# Mutating a minibinder against the RimO TRAM domain

The target was the TRAM domain of ribosomal protein uS12 methylthiotransferase RimO from Cytophaga hutchinsonii.

Target sequence: EKKIGNTYKVLFDRKEGGYFIGRTEHDSPEVDNEVMVSAKDQYVRIGDFANVKINDAAEFDLFGEIVK

Starting binder: QSKEEIADIGVDAAVDLAKEFVNDKETFKEFLKRFSEKLEDPEKAKELQELIDADMPYEAMAIADEMLLNGASDEEKLFFKELMLELANQ

Predicted complex (target, then binder):
């Protein structure tokens, strides 16, 4: 998918089901999805931004990992 | 470290310090376990301990962070900060 490998700035607004969940600050027409980062190996404060490199996409969600 | 210096750090700075230990999951779990054992709310303590036991310490940390902002006593906040400084000095 075009979004895989790209890095987006994400505002995290909740934690659910083992994931930190947020939305990009620059939603595009093809990215009207929440961005999920596994809480298994990474931590982000709710209310913070982090840069997320996308590594998988599902029908309604993008998945990624926080990078510098 | 004096109590005034620890109080001046603030909860936000202590949480940011915790981020430096995200790569040492077992140490982070022990920190959170120690914090949970001193919580005044036994239901919240149980919730944190269950998440730690399930190998989900970062989810537990997010709950602890919310609690530190919304309802933790000054004593609980001070204890959290003291534990983080102890960990940082290892």
């Amino acid at each position: 998918e075009k979004k895989i490998g790209n890095t987006y700035k994400v505002l995290f607004d909740r934690k659910e089901g083992g994931y930190f969940i947020g939305r990009t600050e620059h939603d595009s027409p093809e990215v009207d999805n929440e961005v999920m980062v596994s809480a298994k190996d990474q931590y982000v404060r709710i209310g913070d931004f982090a840069n997320v490199k996308i590594n998988d996409a599902a029908e309604f969600d993008l998945f990624g990992e926080i990078v510098k | 470290q004096s109590k005034e210096e620890i109080a001046d750090i603030g909860v936000d700075a202590a949480v940011d310090l915790a981020k430096e230990f995200v790569n040492d999951k077992e140490t982070f779990k022990e920190f959170l376990k120690r914090f949970s054992e001193k919580l005044e709310d036994p239901e919240k303590a149980k919730e944190l301990q269950e998440l730690i036991d399930a190998d989900m310490p970062y989810e537990a940390m997010a709950i602890a962070d919310e609690m530190l902002l919304n309802g933790a006593s000054d004593e609980e906040k001070l204890f959290f900060k003291e534990l983080m400084l102890e960990l940082a000095n290892q």

Every structure and outcome here came from computational prediction, and none was measured in an experiment.

## Round 1: Asp55Arg, Ala62Phe, Asp65Gln

The starting binder, the first parent sequence, had no reliable placement on the target, so its Asp55 (loop), Ala62 and Asp65 (helix 5) had no assignable contacts. Against it, the variant tied on predicted affinity. It too lacked a credible pose and was dropped.

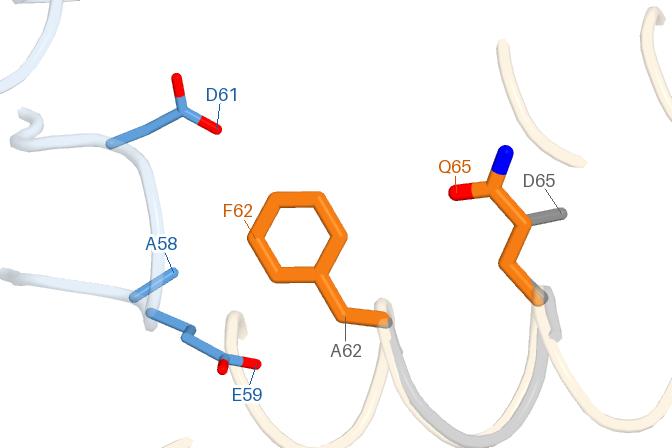
Ala62Phe and Asp65Gln with target Ala58, Glu59 and Asp61, the old binder overlaid on the new pose (old side chains gray, new orange, target residues blue). Here and below, any dashes link polar atoms that lie close in one sampled model; some don't hold up in repeat predictions, and the text doesn't count them.

## Round 2: Val22Arg, Lys25Pro, Glu40Gly, Ala60Gly

Binder Val22 and Glu40 lay in loops, Lys25 in helix 3 and Ala60 in helix 5, all without known partners. Bearing these mutations, the binder was predicted to bind just as poorly. No trustworthy interface emerged, and the parent sequence stayed.

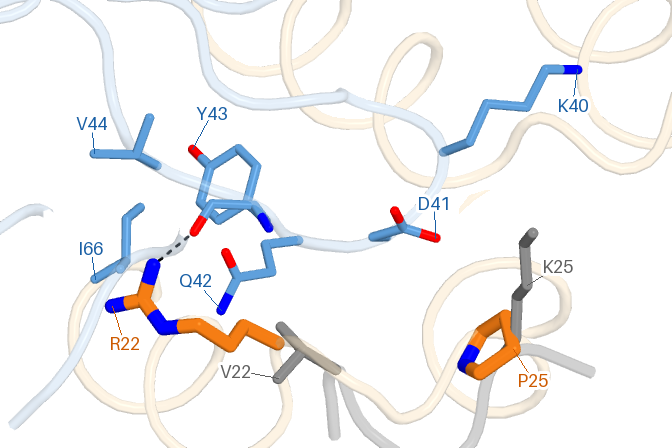
Val22Arg and Lys25Pro with target Lys40, Asp41 and Tyr43.

## Round 3: Glu59Tyr, Ile63Thr, Leu69Glu

All three mutations fell in helix 5, which had no defined contacts. The result was a large predicted improvement, and the variant became the parent sequence.

Binder Tyr59 lay against target Lys15, Glu16, Gly18 and Ala39 and hydrogen-bonded to the target backbone at Glu16 and Gly17. Binder Thr63 hydrogen-bonded to target Lys15, and binder Glu69 formed a salt bridge with target Arg45. Glycines leave the backbone accessible, which probably suited tyrosine's flat ring and hydroxyl, while the other two mutations gave basic residues polar partners. Their individual contributions were not separated.

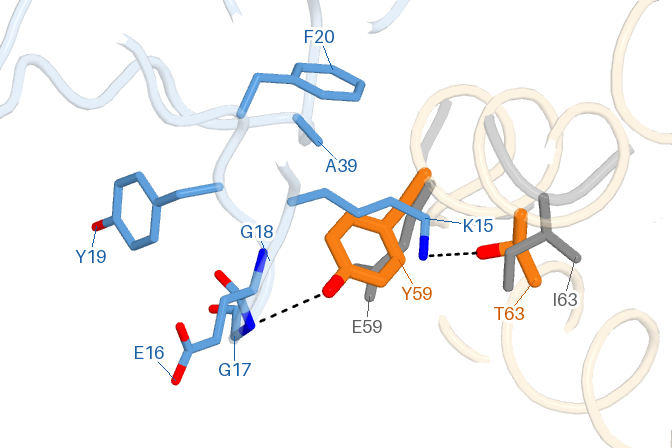
Glu59Tyr and Ile63Thr with target Lys15 through Phe20 and Ala39.

## Round 4: Lys25Pro, Met56Trp, Glu76Ala, Phe79Arg

Binder Lys25 had formed a salt bridge with target Asp41 and a hydrogen bond to the backbone of target Lys40. Met56, in a binder loop, had touched target Gly18, Ala39 and Lys40, while Glu76 and Phe79 in helix 6 had no lasting contacts. Judged against the parent sequence, the mutations probably diminished predicted binding and were discarded.

The new Trp56 kept methionine's partners, but Pro25 lost both polar links, a plausible cost. Contacts also shifted elsewhere, blurring the cause.

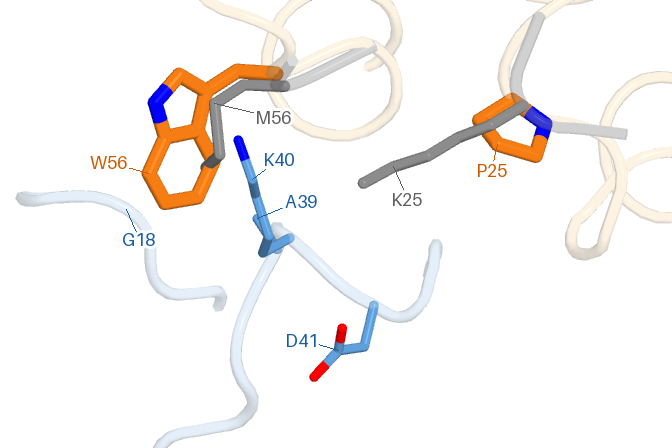
Met56Trp and Lys25Pro with target Gly18, Ala39, Lys40 and Asp41.

## Round 5: Ala18Gln, Phe28Met, Glu50Lys

The replaced residues, in helices 2, 3 and 4, had not consistently touched the target. Against the parent sequence, the variant roughly tied on modelled affinity and was not kept. Binder Gln18 packed against and hydrogen-bonded to target Tyr43, but binder Val15 and Lys19 left that ring, suggesting an even trade.

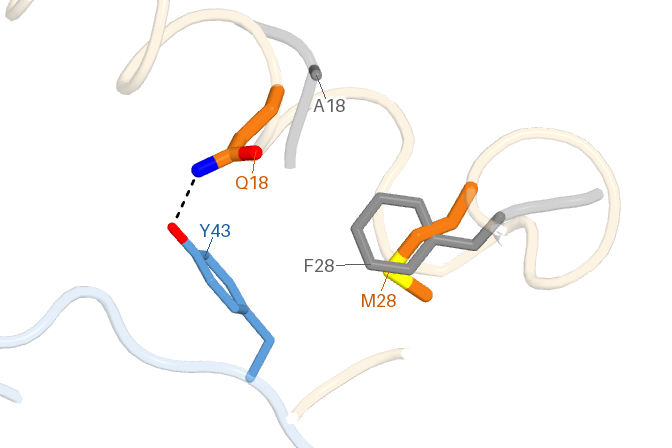
Ala18Gln and Phe28Met with target Tyr43.

## Round 6: Gly10Ser, Ala18Gln, Ala60Gly

Binder Gly10 (loop), Ala18 and Ala60 had no regular target partners. With these mutations, the binder was expected to bind about as strongly, so the parent sequence remained. Its Gln18 again engaged target Tyr43 as its Val15 and Lys19 withdrew, and gains apparently balanced losses.

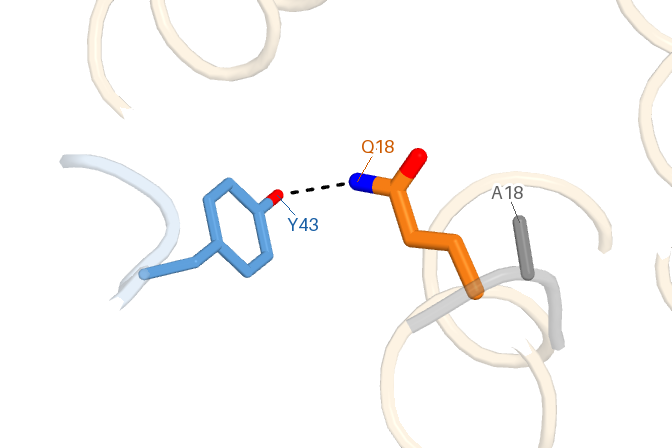
Ala18Gln with target Tyr43.

## Round 7: Val11Asp, Lys19Met, Met56Asp, Tyr58Ser

In binder helix 2, Val11 had grazed target Arg45 and Lys19 had leaned on target Tyr43. Binder Met56 had covered target Gly18, Ala39 and Lys40, and binder Tyr58 (helix 5) had spanned target Asp41, Gln42 and Tyr43. The computed result was a large regression, and the set was rejected.

The variant could not be placed reliably. Swapping methionine and tyrosine for short polar residues probably removed important packing.

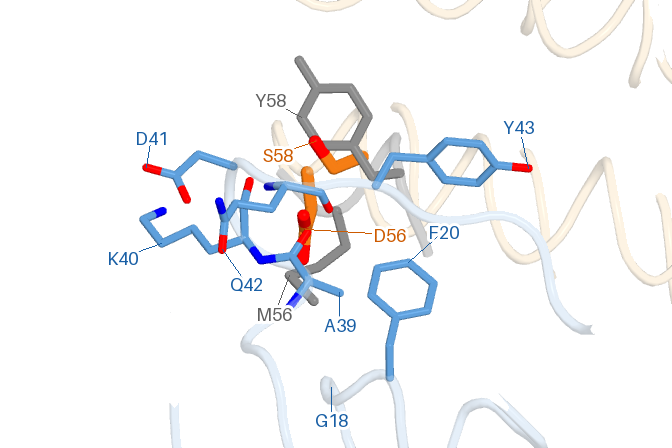
Tyr58Ser and Met56Asp with target Gly18 and Ala39 through Tyr43.

## Round 8: Ala54Ser, Met56Trp, Tyr59Asp, Ala62Gln

Binder Met56 and Tyr59 had both met target Gly18 and Ala39, and binder Ala62 had sat against target Lys15 and Phe20. Ala54, in binder helix 4, had no stable contact. Relative to the parent sequence, the mutations greatly diminished predicted binding and were dropped.

No convincing pose remained. Aspartate could hardly replace tyrosine's ring, and glutamine may have been too large for alanine's space.

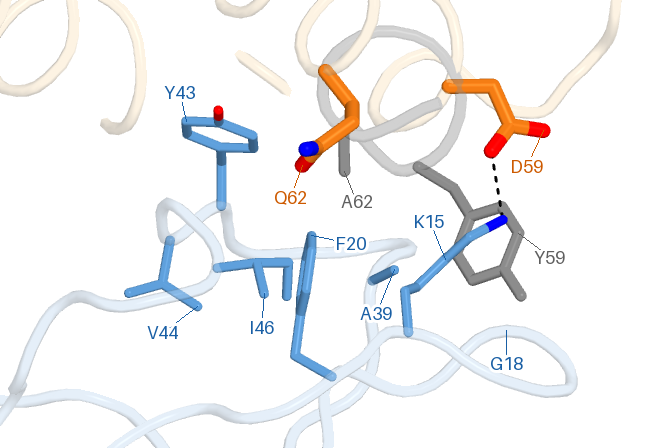
Tyr59Asp and Ala62Gln with target Lys15, Gly18, Phe20 and Ala39.

## Round 9: Val11Ile, Val15Ile, Ala18Gln

Along binder helix 2, Val11 had brushed target Arg45, Val15 had touched target Tyr43, and Ala18 had no partner. The variant roughly tied with the parent sequence on predicted affinity and was set aside.

Binder Ile15 reached target Arg45 and binder Gln18 bonded to target Tyr43, while the new Ile11 made no lasting contact. Losses elsewhere, including binder Asp65's salt bridge to target Arg45, may have offset the gains.

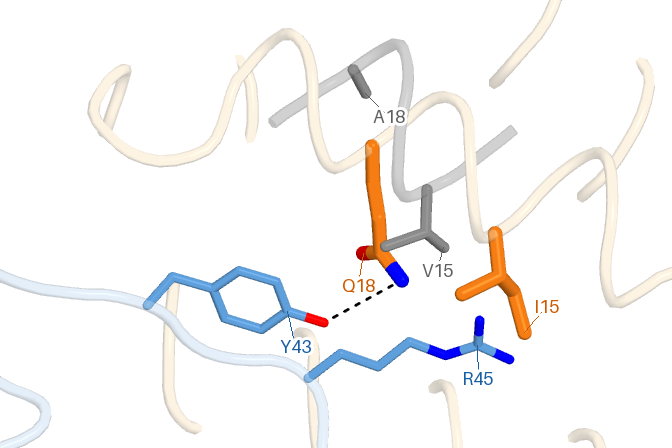
Val15Ile and Ala18Gln with target Tyr43 and Arg45.

## Round 10: Ala14Leu, Lys19Glu, Ala45Val, Phe79Arg

Binder Lys19 had rested on target Tyr43, whereas the other replaced residues, in helices 2, 4 and 6, had no persistent contacts. Carrying these mutations, the binder was predicted to bind far less strongly and was discarded.

Its Glu19 still touched target Tyr43, but its Val15 left that ring and its Lys25 lost the salt bridge to target Asp41. These shifts did not clearly explain so large a drop. Disturbed packing within the binder was one possibility.

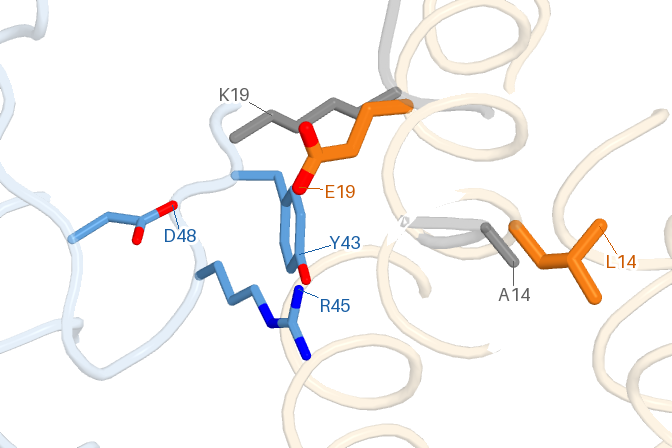
Lys19Glu and Ala14Leu with target Tyr43, Arg45 and Asp48.

## Round 11: Asp8Glu, Val15Ile, Glu26Asp, Leu87Tyr

Of these binder positions, in helices 1, 2, 3 and 6, only Val15 had touched the target, at Tyr43. The prediction was an improvement, and this variant became the parent sequence.

Binder Ile15 and Asp65 now packed against target Arg45. The larger isoleucine may have fitted arginine's aliphatic stem, but Val15Ile had also appeared in a tie, so it could not take sole credit.

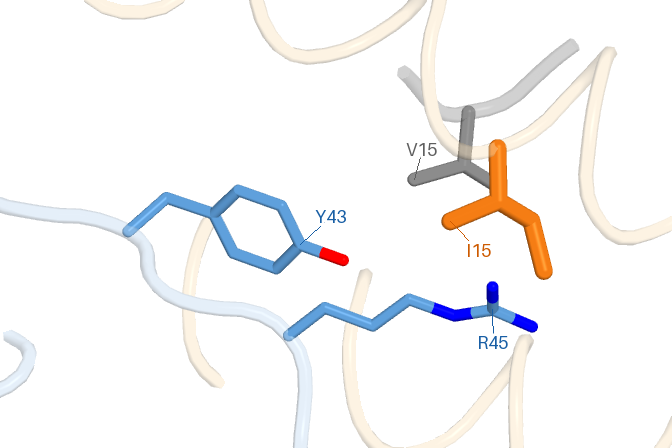
Val15Ile with target Tyr43 and Arg45.

## Round 12: Ile15Val, Lys19Glu, Leu39Gly, Met56Trp

Binder Ile15 had touched target Arg45, binder Lys19 had paired with target Asp48, and binder Met56 had met target Gly18 and Ala39. Leu39, in a binder loop, had no partner. Judged against the parent sequence, the mutations conferred little change in modelled binding and were not retained.

The new Val15 still reached target Arg45, and Trp56 added target Lys40. Binder Glu19 lay on target Tyr43, near the like-charged target Asp48. Added contacts from binder Ala54 and Asp55 to target Lys40 perhaps compensated for that repulsion.

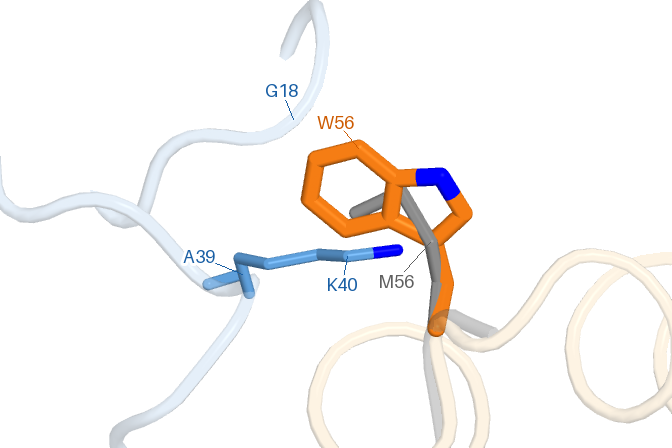
Met56Trp with target Gly18, Ala39 and Lys40.

## Round 13: Ile15Glu, Met56His, Tyr59His, Met61Tyr

Binder Ile15 had contacted target Arg45, and binder Met61 (helix 5) target Tyr43. Binder Met56 and Tyr59 had covered the patch around target Gly18. Against the parent sequence, the variant lost heavily on predicted affinity and was rejected.

Its position on the target became uncertain. Histidine may have been too short to reproduce tyrosine's backbone hydrogen bonds, though all four mutations altered packing residues.

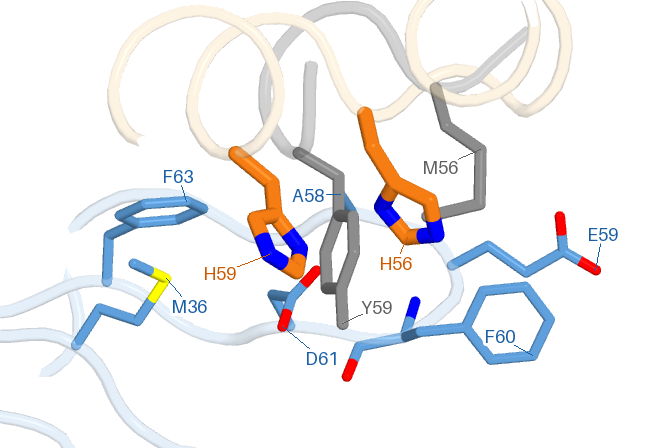
Tyr59His and Met56His with target Met36, Phe60 and Phe63, the old binder overlaid on the new pose.

## Round 14: Lys25Pro, Lys29Ser, Ala62Gln, Leu78Glu

Binder Lys25 had held target Lys40 and Asp41, and binder Ala62 had abutted target Lys15 and Phe20. Binder Lys29 (helix 3) and Leu78 (helix 6) had no stable contacts. Bearing these mutations, the binder was expected to bind much less strongly and was dropped.

It no longer docked convincingly, echoing the earlier Ala62Gln variant. Crowding there was a plausible cause, perhaps compounded by losing binder Lys25's polar links.

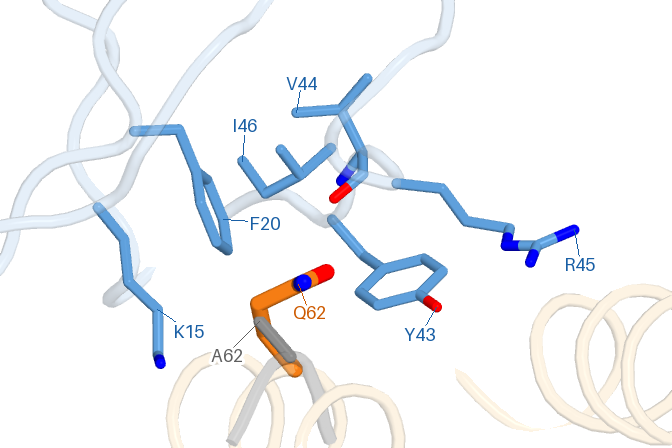
Ala62Gln with target Lys15, Phe20 and Tyr43.

## Round 15: Gly10Ser, Ala18Gln, Thr27Lys, Glu82Gln

None of the replaced residues, in a loop and helices 2, 3 and 6, had consistently touched the target. The computed result was an improvement on the parent sequence, and all four mutations were kept.

Binder Gln18 rested against target Tyr43, while binder Lys19 lost its salt bridge to target Asp48. Ala18Gln had previously appeared only in ties, and the contacts did not explain this gain.

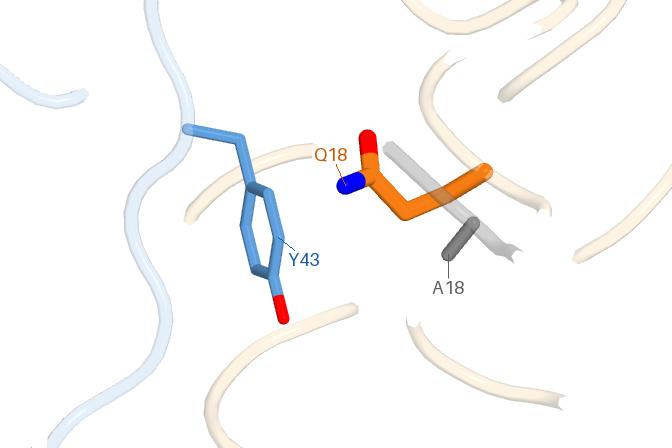
Ala18Gln with target Tyr43.

## The final design and what the target favored

The best design combined the mutations of rounds 3, 11 and 15. It had a confidently modelled interface and far better predicted binding than the start.

Final binder: QSKEEIAEISVDAAIDLQKEFVNDKDKFKEFLKRFSEKLEDPEKAKELQELIDADMPYYAMATADEMLENGASDEEKLFFKQLMLEYANQ

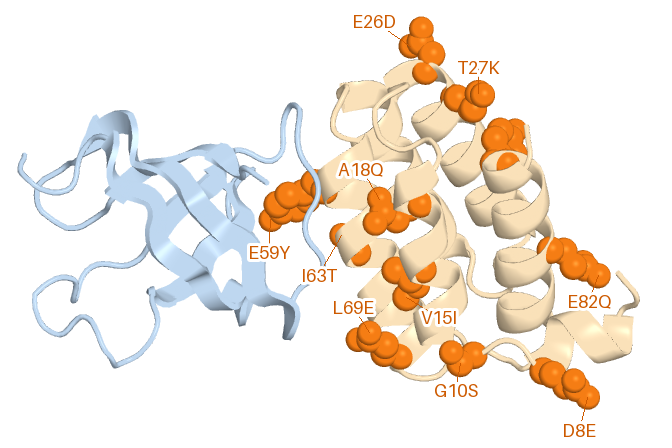
The final complex, with the target pale blue, the binder pale orange and side chains differing from the start as orange spheres.

The predictions favored an interface centered on binder helix 5: tyrosine at 59 against the target's Gly17–Gly18 loop, tyrosine at 58 and methionine at 61 against target Tyr43, and a small residue at 62 beside target Lys15 and Phe20. Binder position 56 appeared to suit a large hydrophobic side chain, and position 15 valine or isoleucine.

Around this center, they favored complementary polar groups: binder Thr63 and Glu66 for target Lys15, binder Asp12 and Glu69 for target Arg45, binder Asp55 for target Lys40, and binder Lys25 for target Asp41.

They disfavored sets that put aspartate or histidine at binder positions 56 or 59, serine at 58, glutamine at 62, proline at 25 or arginine at 79. Because mutations always came in groups, each single-position preference remained an inference.